Designing a minibinder against a Knr4/Smi1-like protein

The target was a Knr4/Smi1-like domain-containing protein from Bacillales, and the sequence used may represent just one domain of it: MDWYKRISKIVPPNEFVLSNPVIVGEQVDEDISSHWFIVGHDGNGDYISIDLHQERSGKCYDSFWDRHGVLGDCPVIAKSFTELLNQLVKNKGERWYWLKEDFESLGDAYDDIVENESLR

Its binding site was built mostly from loops and mixed acidic side chains with hydrophobic ones. The starting binder was a helical minibinder of 70 residues: NLNRLLDRMLNKLPKYQDEGKRAKIKEKFPMFVERRRGKSDKEIMDAFGLFVLARIPLSERKESLKLIFQ

This is the structural model for those sequences.
């Protein structure tokens, strides 16, 4: 399947909801992903999320169904919503920009939890 | 071979003794593997273990982590 060519959508306000009930299908016990909201998707189970936790506020993640909430496999794809939008516009007509080989890693969503467990 | 390893993993997890939940997670496995084409069997199974752990109750995660990654 040629999934990299799917059209992505930035959600309208009524679809800006908590990620876990949608992506996982149930409430998740206390985990940093409990602060993540859906900001985009391809209509086929692959999502983009934004972190609204006070100390991580604005970071956006690859919340594809097989990556969401998975330590070490959940990339940070933008440091802010504005940066996310700029990258999506810059890559118009191309697949998800962070999947390209020239994308410089911004780290993993879970990189910070070992340093500060109080930020859960 | 991967399907045998998958069954071994799921047999250790109380949540996936439920036939419906087991079938749902197994249905996801082929595409999970496909998206990781080029990775070793161990890399794929380690990643799937973390994916599964992220979707079980917190009270079960510490023991389940030991059982899956021992």
């Amino acid at each position: 399947m040629d999934w990299y060519k799917r059209i992505s959508k930035i959600v309208p306000p009524n679809e800006f909801v908590l990620s876990n009930p949608v992506i996982v299908g149930e409430q998740v016990d206390e985990d940093i992903s409990s602060h993540w909201f859906i900001v985009g998707h391809d209509g086929n189970g692959d999502y983009i999320s934004i972190d609204l936790h006070q100390e991580r506020s604005g970071k956006c993640y690859d919340s594809f169904w097989d990556r969401h909430g998975v330590l070490g496999d959940c990339p940070v794809i933008a440091k802010s919503f504005t940066e996310l939008l700029n990258q999506l516009v810059k890559n118009k007509g191309e697949r998800w920009y962070w999947l390209k080989e020239d994308f410089e890693s911004l780290g993993d969503a879970y990189d910070d939890i070992v340093e500060n467990e109080s930020l859960r | 071979n991967l399907n045998r390893l998958l069954d071994r993993m799921l047999n250790k997890l109380p949540k996936y003794q439920d036939e419906g939940k087991r079938a749902k997670i197994k249905e996801k496995f082929p595409m999970f593997v496909e998206r990781r084409r080029g990775k070793s069997d161990k890399e794929i199974m380690d990643a799937f273990g973390l994916f599964v752990l992220a979707r079980i109750p917190l009270s079960e995660r510490k023991e389940s982590l030991k059982l899956i990654f021992q």

All structures and effects described here came from computation, and none was measured by experiment.

In the starting model, the binder's second helix laid K28, M31 and R35 against target W65, and F32 against target D66. Binder R35 formed salt bridges with target D46 and D66, and binder R36 with target D66 and D73. From the third helix, F51 rested on target W65, D66 and V70, while R55 hydrogen-bonded to the backbone of target W65 and H68. In a binder loop, K15 paired with target E26. Each variant was made from, and compared with, the best design so far, called the incumbent. Edited residues always belong to the binder.

The first variant was E27→D + L65→K, in the second and fourth helices, where neither old residue had a steady target contact. The predicted affinity was an improvement over the incumbent. D27 remained uninvolved, K65 grazed target L119, and binder R61 gained a salt bridge with target D31. Added positive charge may suit this acidic surface, but neither edit was tested alone. Both were carried forward.

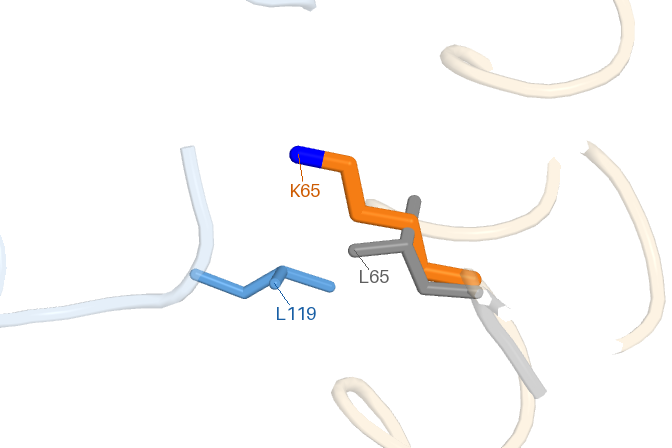
L65→K is shown near target L119, with the old side chain gray, the new one orange and target residues blue, as in all the close-ups. The close-ups each come from a single predicted structure, whose polar contacts are dashed; the description keeps to bonds found in a majority of the models.

M31→L + R35→H changed two second-helix residues that lay against target W65, with R35 also bridging to target D46 and D66. The computed outcome was a greatly destabilized complex. The binder could no longer be placed with confidence. Histidine is shorter than arginine and mostly neutral, so lost salt bridges are a likely cause, though the leucine may have contributed.

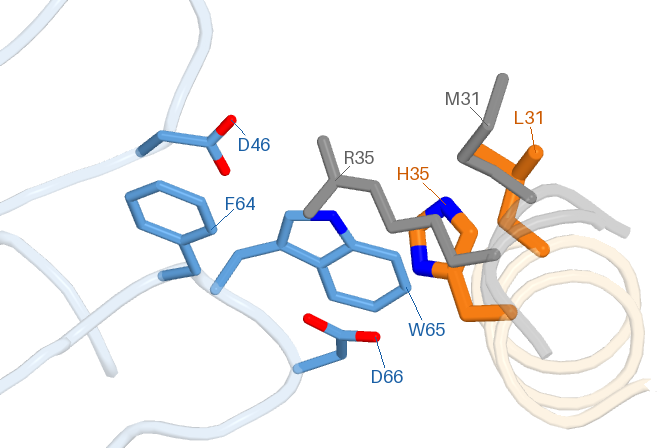
M31→L and R35→H are shown with target D46, F64, W65 and D66.

F32→D + K65→R replaced a ring that sat on target W65 and D66, and the lysine that grazed target L119. With these edits, the binder was predicted to grip the target far worse. No reliable binding arrangement emerged. Aspartate would remove aromatic packing and put a negative charge beside target D66, which makes it the likelier culprit, although the pair cannot establish that.

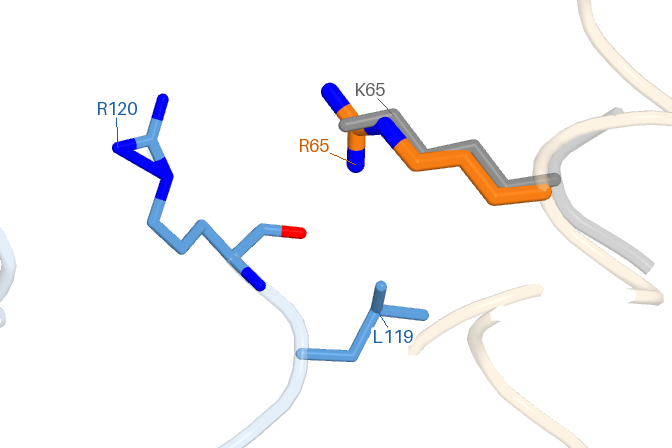
K65→R is shown near target L119 and R120, with the variant laid onto the earlier design's pose.

In V33→A + L58→P, the second-helix valine had no steady target contact, while the fourth-helix leucine leaned on target E30. For the modelled complex, this was an affinity-enhancing change. A33 found no partner, and P58 only brushed target D29. These contacts do not explain the gain, though proline might favor a useful backbone shape near the start of its helix. Both edits joined the incumbent.

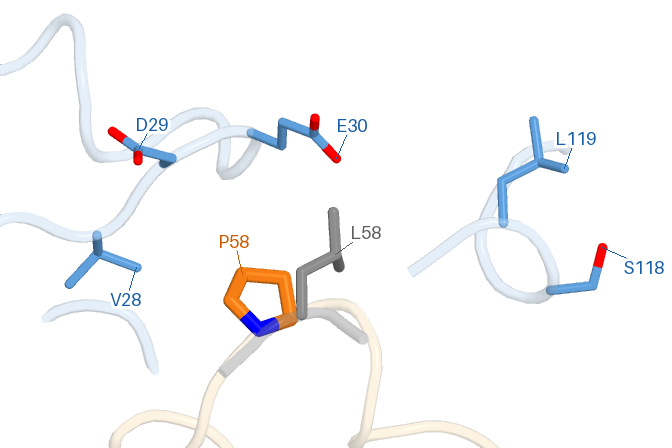
L58→P is shown with target V28, D29, E30, S118 and L119.

K15→R + R61→L altered two salt-bridging residues: K15 paired with target E26, and R61 with target D31, while also lying near the like charge of target R120. The thing to know about this pair is that it weakened the predicted interaction. Neither new residue held a steady contact, binder A54 lost its packing on target V70, and binder R36 came close to the positive target R67. Losing the salt bridges probably outweighed any relief from repulsion, and the incumbent stayed.

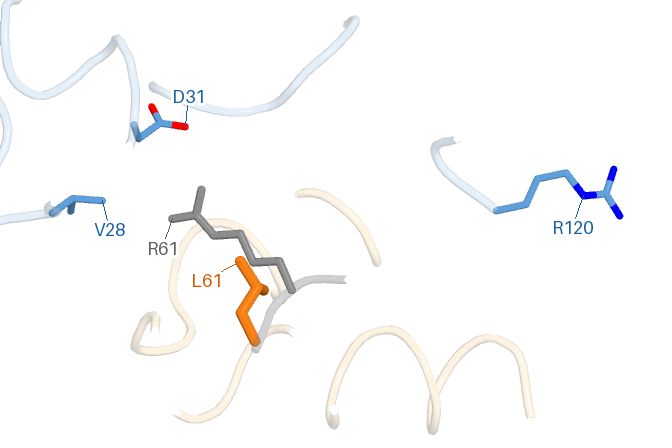
R61→L is shown with target V28, D31 and R120.

F32→S changed only the phenylalanine lying on target W65 and D66. Predicted affinity showed a steep decline from the incumbent. The model gave no dependable placement for the binder. Since serine is uncharged, the result suggests that losing the ring was damaging enough without the repulsion an aspartate might add.

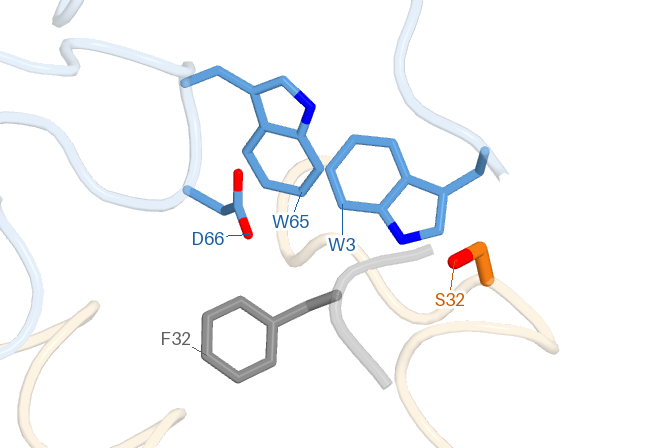
F32→S is shown with target W3, W65 and D66, with the variant superimposed on the earlier design's pose.

A54→M lengthened a small third-helix side chain that touched target V70. The outcome was a more stable predicted complex. The binder shifted, and M54 reached target V24, V28 and G69. Binder L50 gained packing on target V70 and L71, and binder R36 a hydrogen bond to the backbone of target D66. In exchange, binder K15 lost its bridge to target E26, F51 its contact with target V70, and R55 its bond to the backbone of target W65. The flexible, nonpolar methionine probably filled a hydrophobic patch beyond alanine's reach. This edit was carried forward.

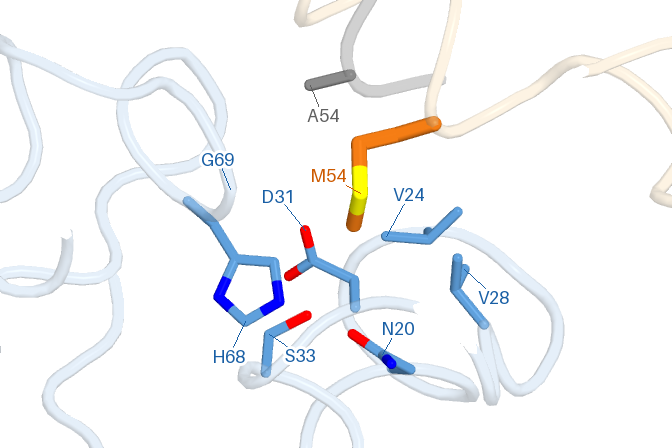
A54→M is shown among target residues including V24, V28, H68 and G69.

R35→I + F51→Y replaced the arginine bridging target D46 and D66, and the third-helix ring resting on target W65 and D66. With this pair, the binder was expected to hold the target much less well. It adopted a different pose, in which I35 had no steady contact and Y51 lay against target V24 and E26, hydrogen-bonding to the latter. That new bond apparently could not replace the original interactions, though blame cannot be divided between the edits.

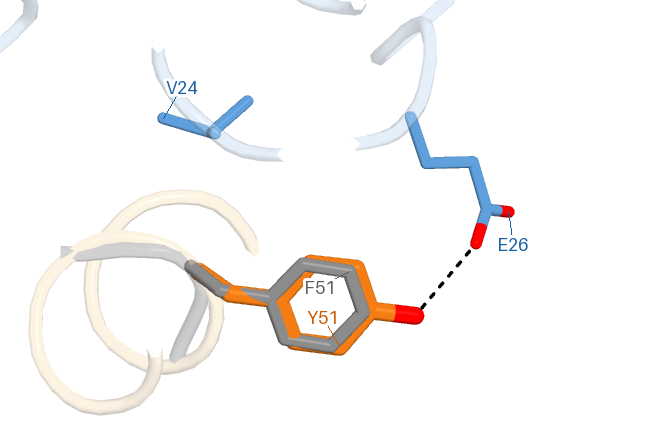
F51→Y is shown with target V24 and E26, with the old binder laid onto the new pose.

R35→E + A47→N reversed the charge of the same bridging arginine and enlarged a third-helix alanine that lightly touched target V70 and D73. For the computed complex, this was a strongly affinity-reducing change. No trustworthy pose was found. Glutamate would face target D46 and D66, so attraction plausibly became repulsion, while the asparagine's part remained unknown.

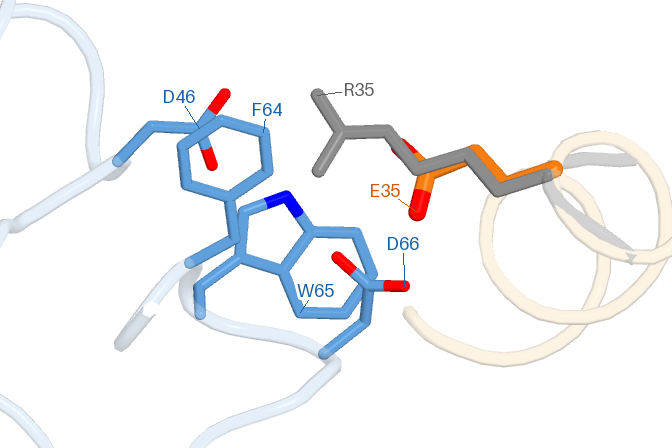
R35→E is shown with target D46, F64, W65 and D66, with the variant placed on the earlier design's pose.

R35→F edited that arginine alone, putting an aromatic ring where it had both bridged the two acids and lain against target W65. The point to note is that this greatly weakened the modelled interaction. The binder's position again became uncertain. A ring could in principle pack against tryptophan, so the position seems to need arginine's charge and hydrogen bonding as well as bulk.

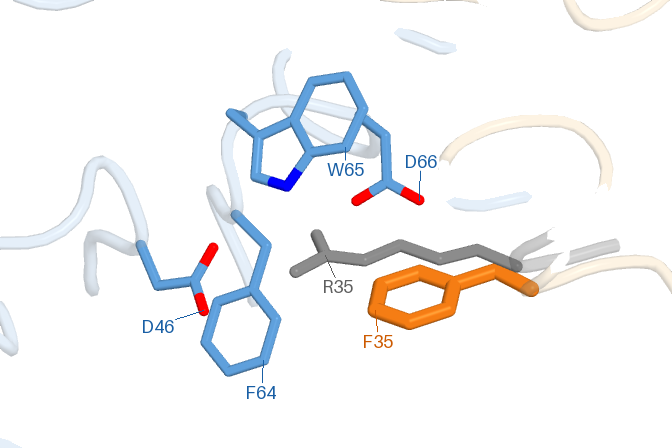
R35→F is shown with target D46, F64, W65 and D66.

M31→F exchanged the methionine on target W65 for an aromatic residue. Computed affinity fell far below the incumbent's. The binder docked differently, leaving F31 without a steady contact. Hydrophobicity alone was evidently insufficient, perhaps because methionine can bend around the tryptophan where a rigid ring cannot.

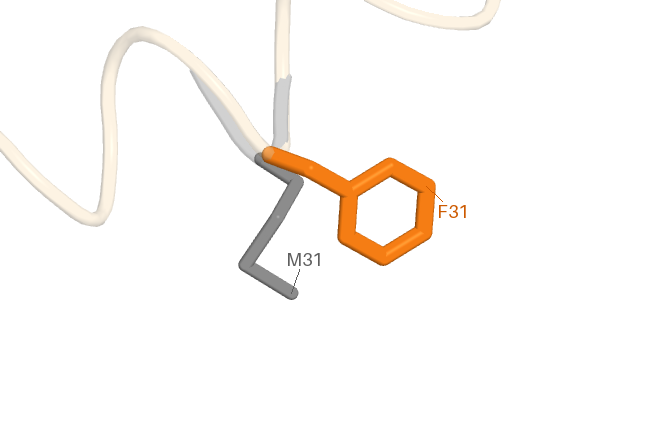
M31→F is shown with the old binder laid onto the new pose and no target residue close enough to draw.

M54→Q put a polar side chain of similar length in place of the methionine touching target V24, V28 and G69. The predicted outcome was a destabilized complex. Q54 still reached target V24 and G69 and hydrogen-bonded to the backbone of target H68, but it no longer met target V28. Binder R55 also lost a bond to the backbone of target I23, and binder R61 a salt bridge with target E30, both present in the incumbent. Nonpolar packing seemed to be worth more here than a new hydrogen bond.

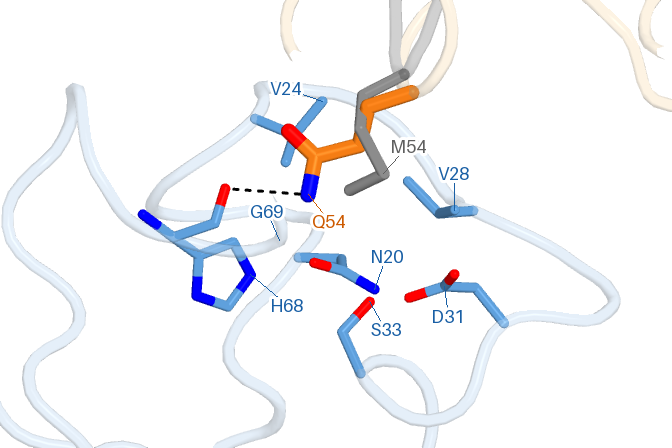
M54→Q is shown among target residues including V24, V28, H68 and G69.

K24→L changed a second-helix lysine that had no lasting contact with the target. With this edit, the binder was predicted to grip about the same. The leucine made no steady contact either, and binder L50 lost its packing on target L119, apparently at little cost. The position probably lay outside the working interface, and the edit was not kept.

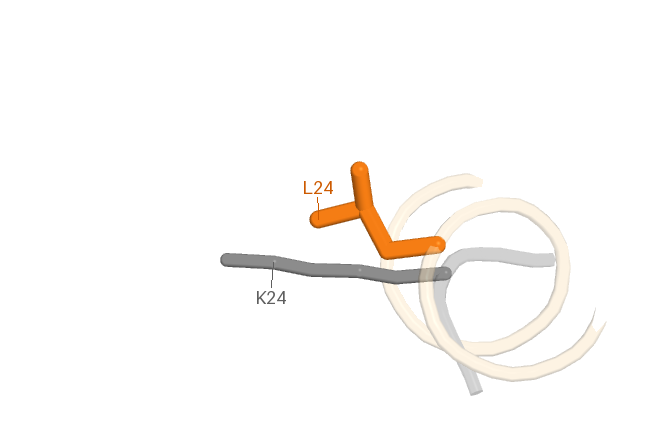
K24→L is shown with no target residue near enough to draw.

R35→V + D46→Q replaced the arginine that bridged the two target aspartates, along with the binder's own D46, a third-helix residue that skimmed target R120. For the modelled complex, this was a sharply affinity-reducing change. The binder took another pose, with V35 lacking a steady partner and Q46 lying on target W65. A short, neutral valine cannot make the salt bridges, which fits the other R35 variants, although the second edit may also have mattered.

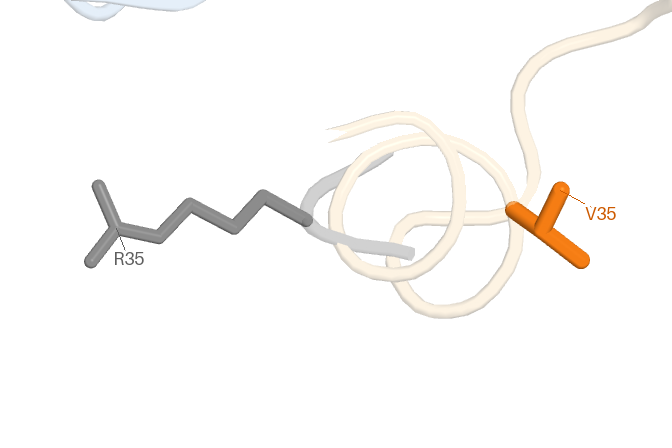
R35→V is shown with the old binder superimposed on the new pose and no target residue within drawing range.

M31→F + K42→R combined the earlier edit of the methionine on target W65 with one at a third-helix lysine that had no steady contact. What matters about this pair is that it severely weakened the predicted interaction. The pose changed, and neither new residue engaged the target. Since M31→F had done much the same alone, it was probably sufficient, and K42→R offered no evident rescue.

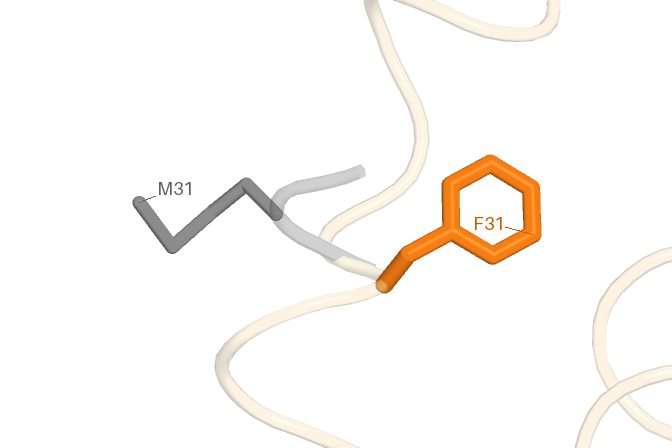
M31→F is shown with the old binder placed on this variant's pose and no target residue close enough to draw.

L5→E introduced a charge in the first helix, at a leucine with no steady target contact. Predicted affinity showed no real departure from the incumbent. E5 likewise found no partner. Elsewhere, binder R61 gained packing on target V28 and a hydrogen bond to the backbone of target Q27, while binder R55 lost its bond to target I23. These changes may have offset one another, and the incumbent was retained.

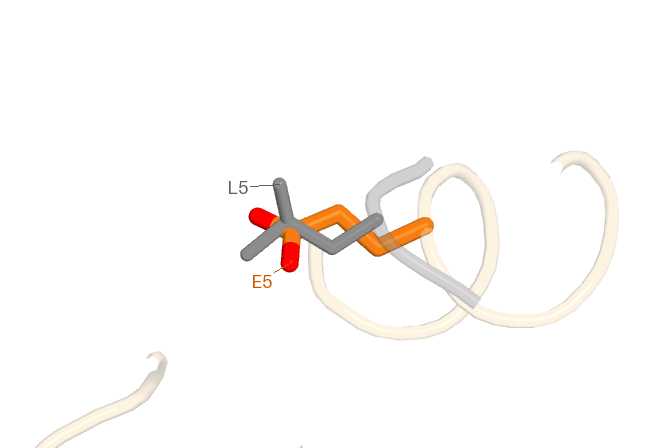
L5→E is shown with no target residue near enough to include.

M54→S + K65→Y shortened the methionine on target V24, V28 and G69 and replaced a lysine that by then had no steady contact. The computed outcome was a less stable complex. S54 touched target V70, Y65 grazed target L119, and the binder shifted. Binder K15 regained target E26, and binder R55 bonded to the backbone of target W65 and H68. Meanwhile, binder L50 left target V70 and L71, and binder R36 lost its backbone bond to target D66. This largely reversed the changes seen with A54→M, suggesting that a long side chain there supported the better-scoring arrangement, though the tyrosine's effect was not isolated.

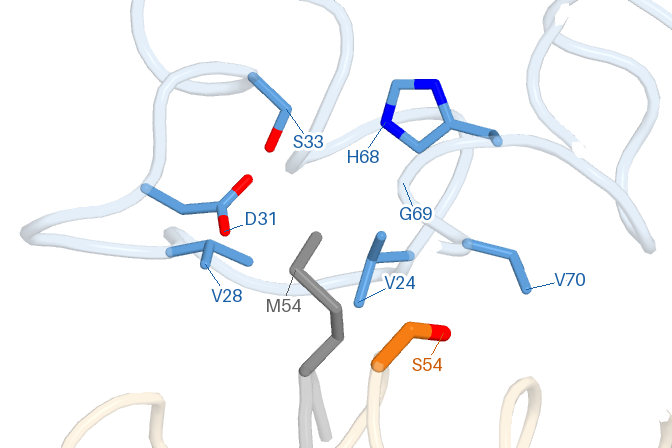
M54→S is shown among target residues including V24, V28, G69 and V70.

F32→W enlarged the ring resting on target W65 and D66. With this edit, the binder was predicted to grip the target far worse. W32 kept both contacts and added target V70, while binder R55 lost its bond to the backbone of target I23. The contacts alone do not explain so large a drop. Alongside the serine and aspartate variants, it suggests a space fitted to phenylalanine, which tryptophan may have crowded.

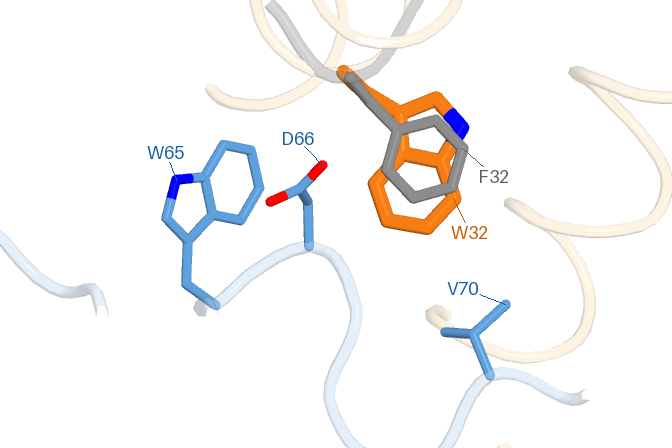
F32→W is shown with target W65, D66 and V70.

The best design overall was the incumbent established by A54→M. It carried E27→D + V33→A + A54→M + L58→P + L65→K, had a confidently modelled interface, and was predicted to bind far better than the start. Its sequence was: NLNRLLDRMLNKLPKYQDEGKRAKIKDKFPMFAERRRGKSDKEIMDAFGLFVLMRIPPSERKESKKLIFQ

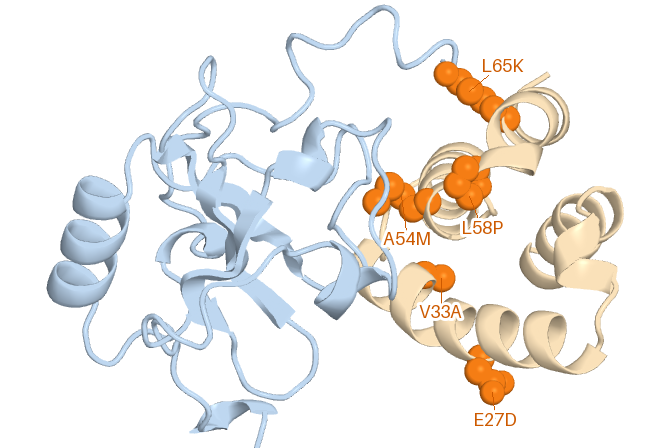
The whole final complex is shown with the target pale blue, the binder pale orange and the side chains that differ from the start as orange spheres.

The predictions favored a binder anchored around target W65 and its neighboring acids. On the binder's second helix, that meant a flexible methionine at 31, phenylalanine at 32, and arginine at 35 to bridge target D46 and D66. Binder K28 and F51 added packing on target W65, and binder R36 paired with target D66 and D73, although none of these was tested alone.

On the third helix, the predictions favored a long, nonpolar side chain at 54 that reached target V24, V28 and G69. In that arrangement, binder L50 covered target V70, L71 and L119, binder R55 bonded to the backbone of target I23, and R61 in the fourth helix paired with target E30. They argued against neutral or acidic replacements at binder position 35, phenylalanine at 31, smaller polar residues or a larger ring at 32, and short or polar side chains at 54. An added contact or hydrogen bond was no guarantee of better predicted binding when the surrounding interactions were disturbed.